Redesigning a minibinder for a Xanthomonas DUF2147 protein

The target was the DUF2147 domain-containing protein from Xanthomonas sp. XNM01.

Target sequence: MRGTLVATMLGLGLCGPLHAAGPTGQAPPENAFGMAGLWIGQPLEEARRAMPSLRCEAACTADDGRYLEQPGRLWVGQRDGRIDQLGFRFVPTLEGDARAAARARIVDAHGPPTTHLGLDGCDEWTLESGYLAVCLTDGLSHVTWNRMSRRDVNAAR

Starting binder: MERIVRVSLDDFTIEFNENLSAILTPKDPDDDDKYTLLGVRPDQLDDGSLFLVKRNGKYYMGFISNGTLTVFED

Predicted structure:
Amino acid sequence: MRGTLVATMLGLGLCGPLHAAGPTGQAPPENAFGMAGLWIGQPLEEARRAMPSLRCEAACTADDGRYLEQPGRLWVGQRDGRIDQLGFRFVPTLEGDARAAARARIVDAHGPPTTHLGLDGCDEWTLESGYLAVCLTDGLSHVTWNRMSRRDVNAAR
Amino acid sequence: MERIVRVSLDDFTIEFNENLSAILTPKDPDDDDKYTLLGVRPDQLDDGSLFLVKRNGKYYMGFISNGTLTVFED
């Protein structure tokens, strides 16, 4: 008698977890830069569905952006229908402990800045994924990211 | 109050520096309104481009479309 034995398994571990996971590819690539649930390389049409508050005329903007758990205004730049730039202004500008905590989270995610307080008082990251600027002169007010890396610029000079 | 400033790039001399910055100096010698664009490739001021703009010691977002720089001074 053999059959009895295997009566088993089909069971439980195979109860097919619901595959409701975002089959649409909502998750950004690992190590991609993103803010407010948007990321560099994302199709703009997908971003507009994900963030209906985006208003697109000369630029795409939203007044209800969030980055590092802080509110602010978001600007989205695109090329060929894909996001290639992101800008964020904290509202209000971050000061004191909030400034320090937000900067620390950026450092935790991307490592130390490539240039500390370079020209015009912004910390700068030149990464393989692009260029990030974090402006700190009068509190932490603005963060921008684009596909262009400082390596690309340095190679041209 | 939100303020939007638009300037034509043709009214400026544009100099790039080694820190990913472009300095826009008015061609009119009586105009002293300089702009600094941050995060700009030396060869790129394309339509659809978004920049961090510094003017009079403050930061703003700027957007280029059709040869015009729009600065969001809110």

Every structure and binding effect described here was predicted by computation, not measured.

1. The first step changed the binder's G to H at position 39, Y to H at 59 and F to Y at 63. G39 had only grazed the target, Y59 had touched its D120, C122, C135, T137 and H142, and F63 its A58 and A59. Predicted affinity rose, and this variant became the parent sequence. H39 packed against target C122, Y131 and A133 and hydrogen-bonded to E124, while H59 bonded to target D120 and Y63 to the A58 backbone. Filling the space beside the glycine may have helped.

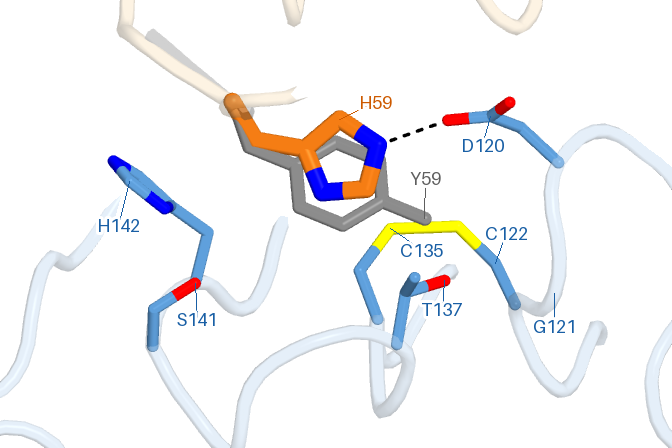
Y to H at position 59 near target D120 and C135, with the old side chain gray, the new one orange and target residues blue. The close-ups each come from a single predicted structure, whose polar contacts are dashed; the text counts only contacts that most of the models share.

2. Next came E to P at position 18, L to K at 52 and K to L at 54. E18 had been peripheral, L52 had rested on target C135, H142 and T144, and K54 had formed a salt bridge with target D120. The substitutions strongly disfavored predicted binding, leaving no reliable pose. Burying a charge while removing a salt bridge was probably costly.

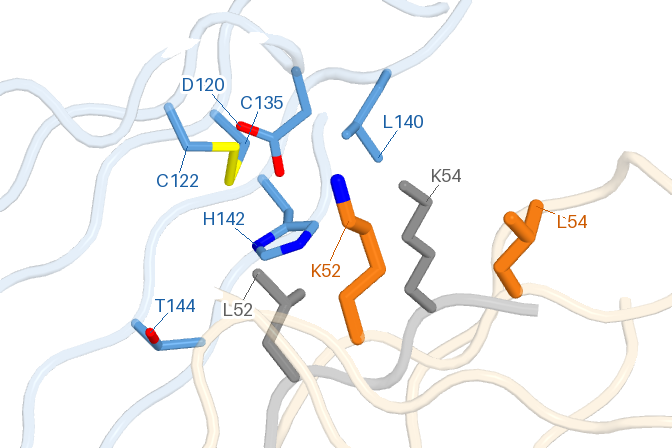
L to K at position 52 and K to L at 54, near target D120, C135 and H142.

3. This step tried L to E at position 50, K to Y at 54 and D to E at 74. L50 had packed against target W75, V76, Q85 and L86, while K54 had paired with target D120, and D74 with R73 and R89. The modelled binder held on far more loosely than the parent sequence, and could not be placed with confidence. A carboxylate likely suited leucine's greasy site poorly.

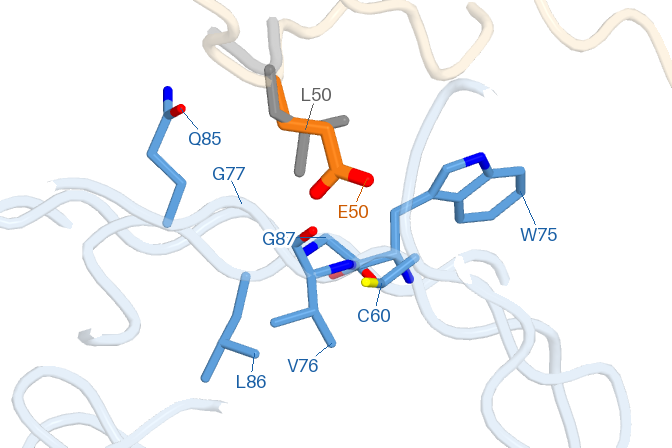
L to E at position 50, overlaid on the parent's pose near target W75 and Q85.

4. The substitutions were L to M at position 20, L to Y at 50 and F to S at 72. L20 had skimmed target Y131 and V153, and both L50 and F72 had leaned on target W75. The model expected binding to fall. The binder shifted, and although M20 and Y50 found new packing, S72 lost W75. Serine was probably too small to cover that ring.

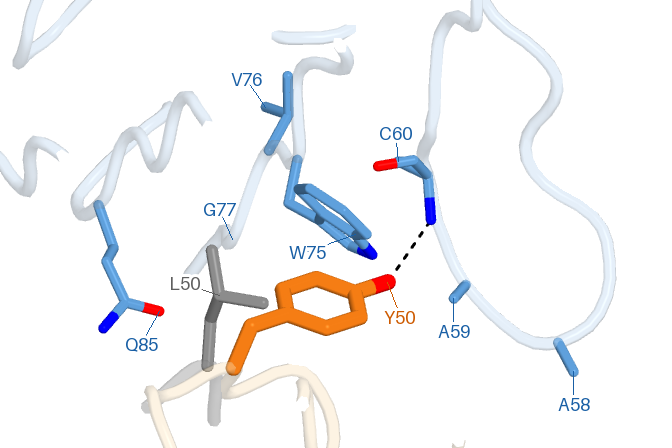
L to Y at position 50, near target A59, W75 and G77.

5. Here E went to D at position 18, H to Y at 59 and Y to L at 63. E18 had made little contact, while H59 had hydrogen-bonded to target D120, and Y63 to the target's A58 backbone. Predicted binding went down. Y59 kept a bond to D120 but traded target C135 for L140. L63 still packed but had no hydroxyl to bond with, a plausible part of the loss.

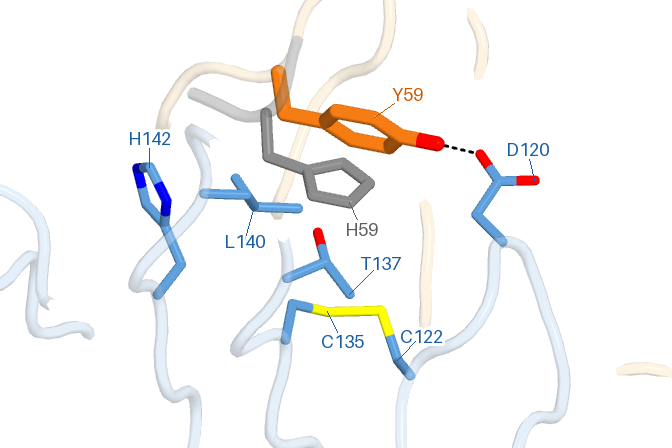
H to Y at position 59, near target D120, C135 and L140.

6. This step made L to R at position 20, R to T at 41 and F to L at 72. L20 had brushed target Y131, R41 had lain against target M148 and A156, and F72 against W75. The variant's affinity probably sank below the parent's. R20 gained a salt bridge to target D152, but T41 and L72 made only glancing contact. The lost packing may have outweighed the new charge pair.

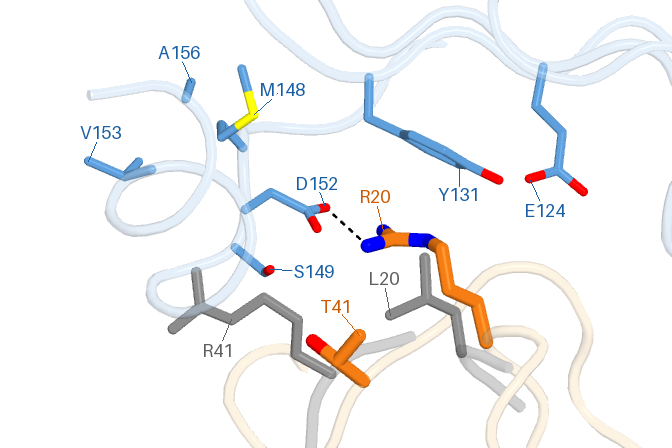
L to R at position 20 and R to T at 41, near target Y131, M148 and D152.

7. Next were H to I at position 39, Q to F at 44 and F to I at 72. H39 had bonded to target E124, Q44 had grazed target M148, and F72 had covered W75. Together they weighed heavily against predicted binding. In a shifted pose, I39 packed against target L119, Y131 and N146 without the E124 bond, while F44 and I72 hardly reached the target. Thinner coverage of W75 may again have contributed.

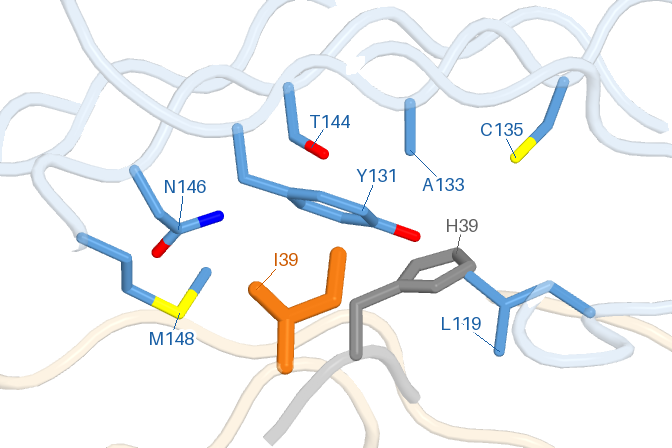
H to I at position 39, near target L119, Y131 and N146.

8. The binder then took H to P at position 39, D to E at 46 and Y to F at 63. H39 and Y63 had bonded to target E124 and A58, and D46 had just reached target R79. Its predicted grip was far looser than the parent's. The pose moved, P39 and E46 made no lasting contact, and F63 kept only target A59. Proline may have distorted the loop, on top of the lost hydrogen bonds.

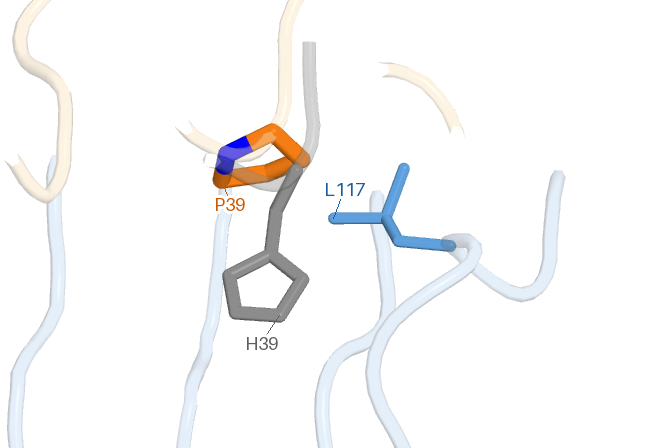
H to P at position 39, with the parent overlaid on the new pose and target L117 drawn.

9. This step combined L to R at position 20, Y to F at 63 and F to M at 72. The old residues had respectively brushed target Y131, bonded to A58 and packed against W75. The model expected binding to fall sharply. All three replacements still packed there, although F63 could not make the hydrogen bond and binder M61 lost target G87. These modest changes did not explain so large a drop.

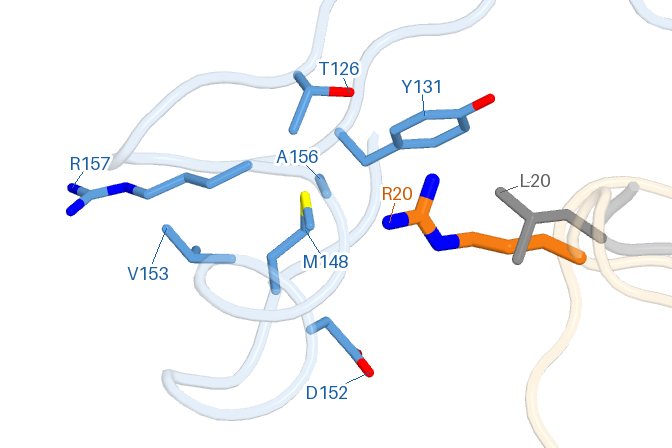
L to R at position 20, near target Y131, D152 and V153.

10. The substitutions were S to E at position 21, L to Y at 52 and F to M at 72. S21 had grazed target L119, L52 had sat on target C135, H142 and T144, and F72 on W75. Predicted binding went far down, with no dependable pose. Tyrosine may have been too bulky for leucine's site.

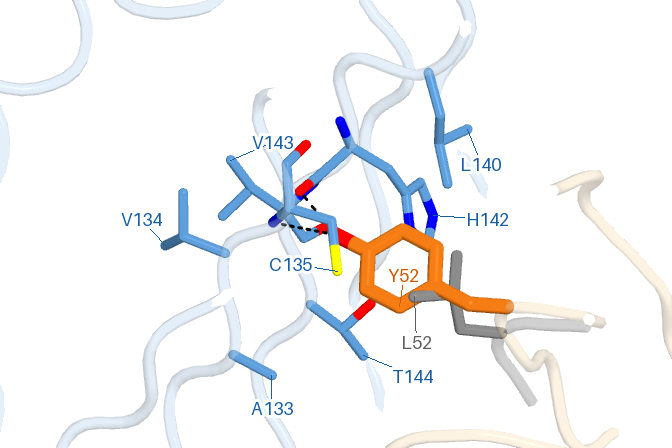
L to Y at position 52, near target C135, H142 and T144.

11. Next came H to V at position 39, Y to E at 60 and F to Y at 72. H39 had engaged target E124 and its neighbors, Y60 had skimmed target H142, and F72 had packed against W75. Predicted affinity climbed, making this the new parent sequence. V39 lost steady contact, E60 stayed marginal and Y72 kept W75. The binder shifted, bringing its N19 onto target L117 and its L38 and V40 onto target Y131, which may have more than compensated.

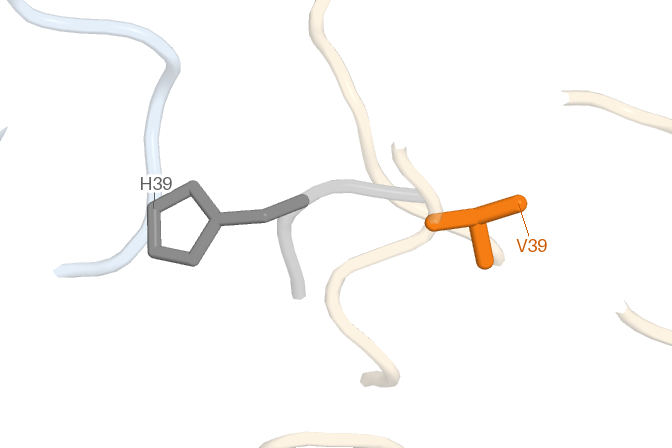
H to V at position 39, with the earlier binder overlaid on the new pose and no target residue close enough to draw.

12. This step changed E to D at position 18, L to G at 20 and H to Y at 59. E18 had grazed target A156, L20 had packed against target L117, M148 and A156, and H59 against L119, C122 and C135. The combination disfavored predicted binding. The pose moved, D18 and G20 made no steady contact, and Y59 turned to target D120 and L140. Removing leucine's side chain likely sacrificed useful packing.

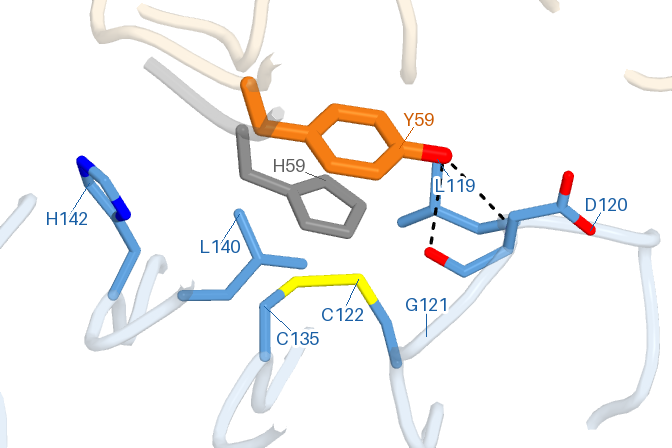
H to Y at position 59, near target D120, C122 and L140.

13. Here E went to D at position 2, L to I at 38 and Y to L at 72. E2 had paired with target R73, L38 had touched target L119 and Y131, and Y72 had touched W75. The modelled binder held on much more loosely. D2 formed salt bridges with target R73 and R89, and L72 kept W75, but I38 and binder V40 both lost Y131. That loss may explain part of the drop.

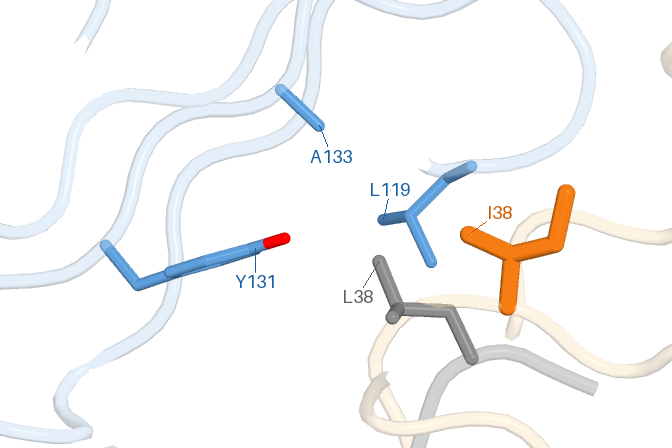
L to I at position 38, near target L119 and Y131.

14. The step tried L to K at position 50, L to A at 52 and Y to W at 63. The leucines had covered the target's sheet around W75 and H142, and Y63 had bonded to target A58. The model expected a steep fall in binding and gave no trustworthy pose. Charging one leucine site and shrinking the other probably undermined the hydrophobic center.

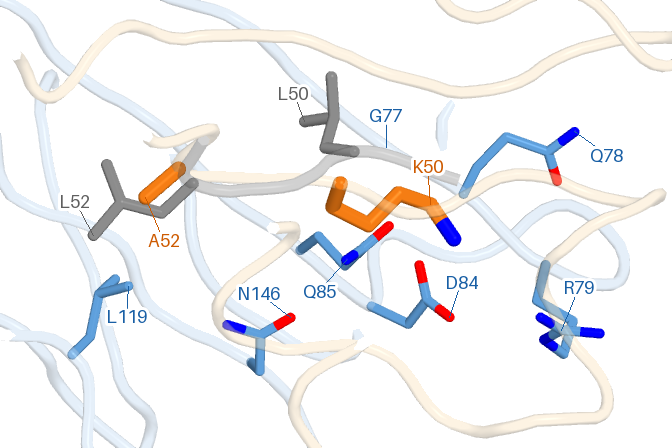
L to K at position 50 and L to A at 52, overlaid on the parent's pose near target Q85, L119 and N146.

15. Next were V to L at position 40, E to D at 60 and M to F at 61. V40 had packed against target Y131, N146 and M148, E60 had skimmed H142, and M61 had touched target W75, G87, H142 and T144. Predicted binding stayed about level, and the parent was kept. D60 paired with target R89 and F61 added target F88, but L40 largely withdrew, so gains and losses may have cancelled.

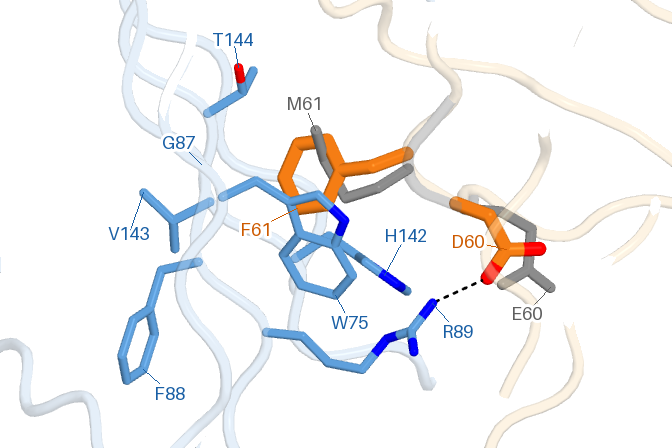
M to F at position 61 and E to D at 60, near target W75, F88 and R89.

16. This step made E to M at position 2, V to H at 39 and R to T at 41. E2 had paired with target R73, and V39 had lacked steady contact. R41 had paired with target D84 but sat near the like-charged R79. Affinity probably rose, and the variant became the parent sequence. In a shifted pose, M2 packed against target R73 and W75, H39 bonded to target E124 and N146, and T41 packed against M148 and A156. Added packing and relieved repulsion were both plausible causes.

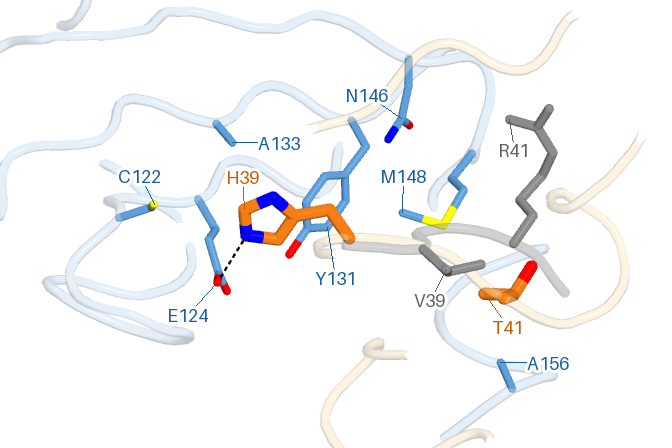
V to H at position 39 and R to T at 41, with the earlier binder overlaid on the new pose near target E124, Y131 and M148.

17. The substitutions were D to E at position 43, D to K at 46 and F to H at 51. Of these, only D46 had made steady contact, through salt bridges to target R79 and R147. The changes strongly disfavored predicted binding. E43 and K46 made no stable contact, and H51 only brushed the target. Reversing the charge beside those arginines was a likely cause.

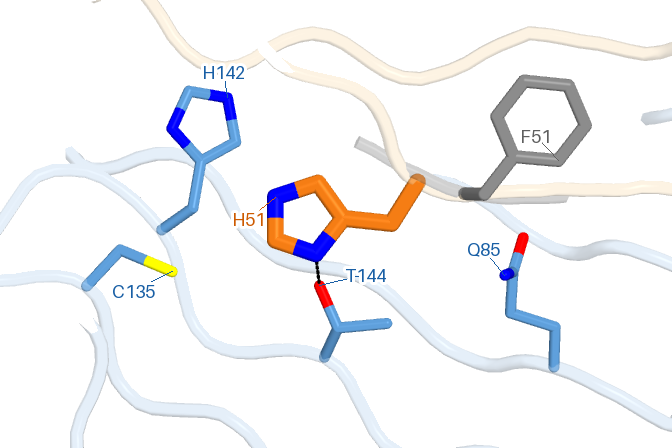
F to H at position 51, near target Q85, C135, H142 and T144.

The best design came from step 16. It carried the surviving substitutions of steps 1, 11 and 16, and was predicted to bind far better than the start.

Final binder: MMRIVRVSLDDFTIEFNENLSAILTPKDPDDDDKYTLLHVTPDQLDDGSLFLVKRNGKHEMGYISNGTLTVYED

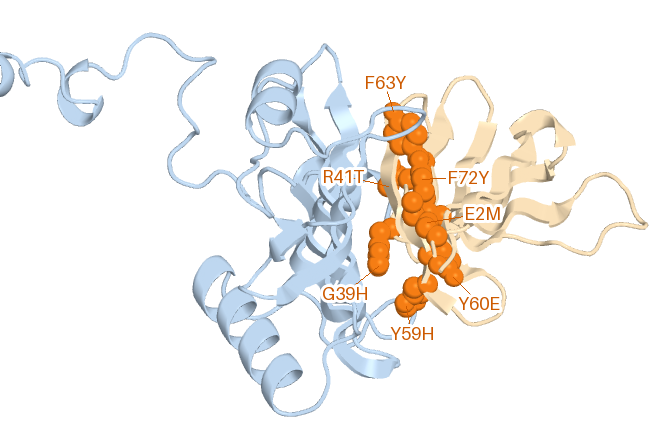
The final complex, with the target pale blue, the binder pale orange and side chains that differ from the start as orange spheres.

Since substitutions always came in groups, single-position preferences remain inferences. The predictions favored a hydrophobic center, with binder L50, L52 and M61 covering target W75, H142 and T144, and F a possible alternative at 61. They also favored an aromatic residue at 72 against target W75, Y63 against A58 and A59, and leucines at 20 and 38. Binder H39 suited the site by target E124 and Y131, although a shifted pose did well without it.

Around that center, the predictions favored complementary polar groups: binder D46 facing target R79 and R147, E60 and D74 facing R89, and K54 and H59 facing D120. They argued against charge or a change of size at binder positions 50 and 52, a positive charge at 46, proline at 39, and giving up tyrosine at 63 or the ring at 72.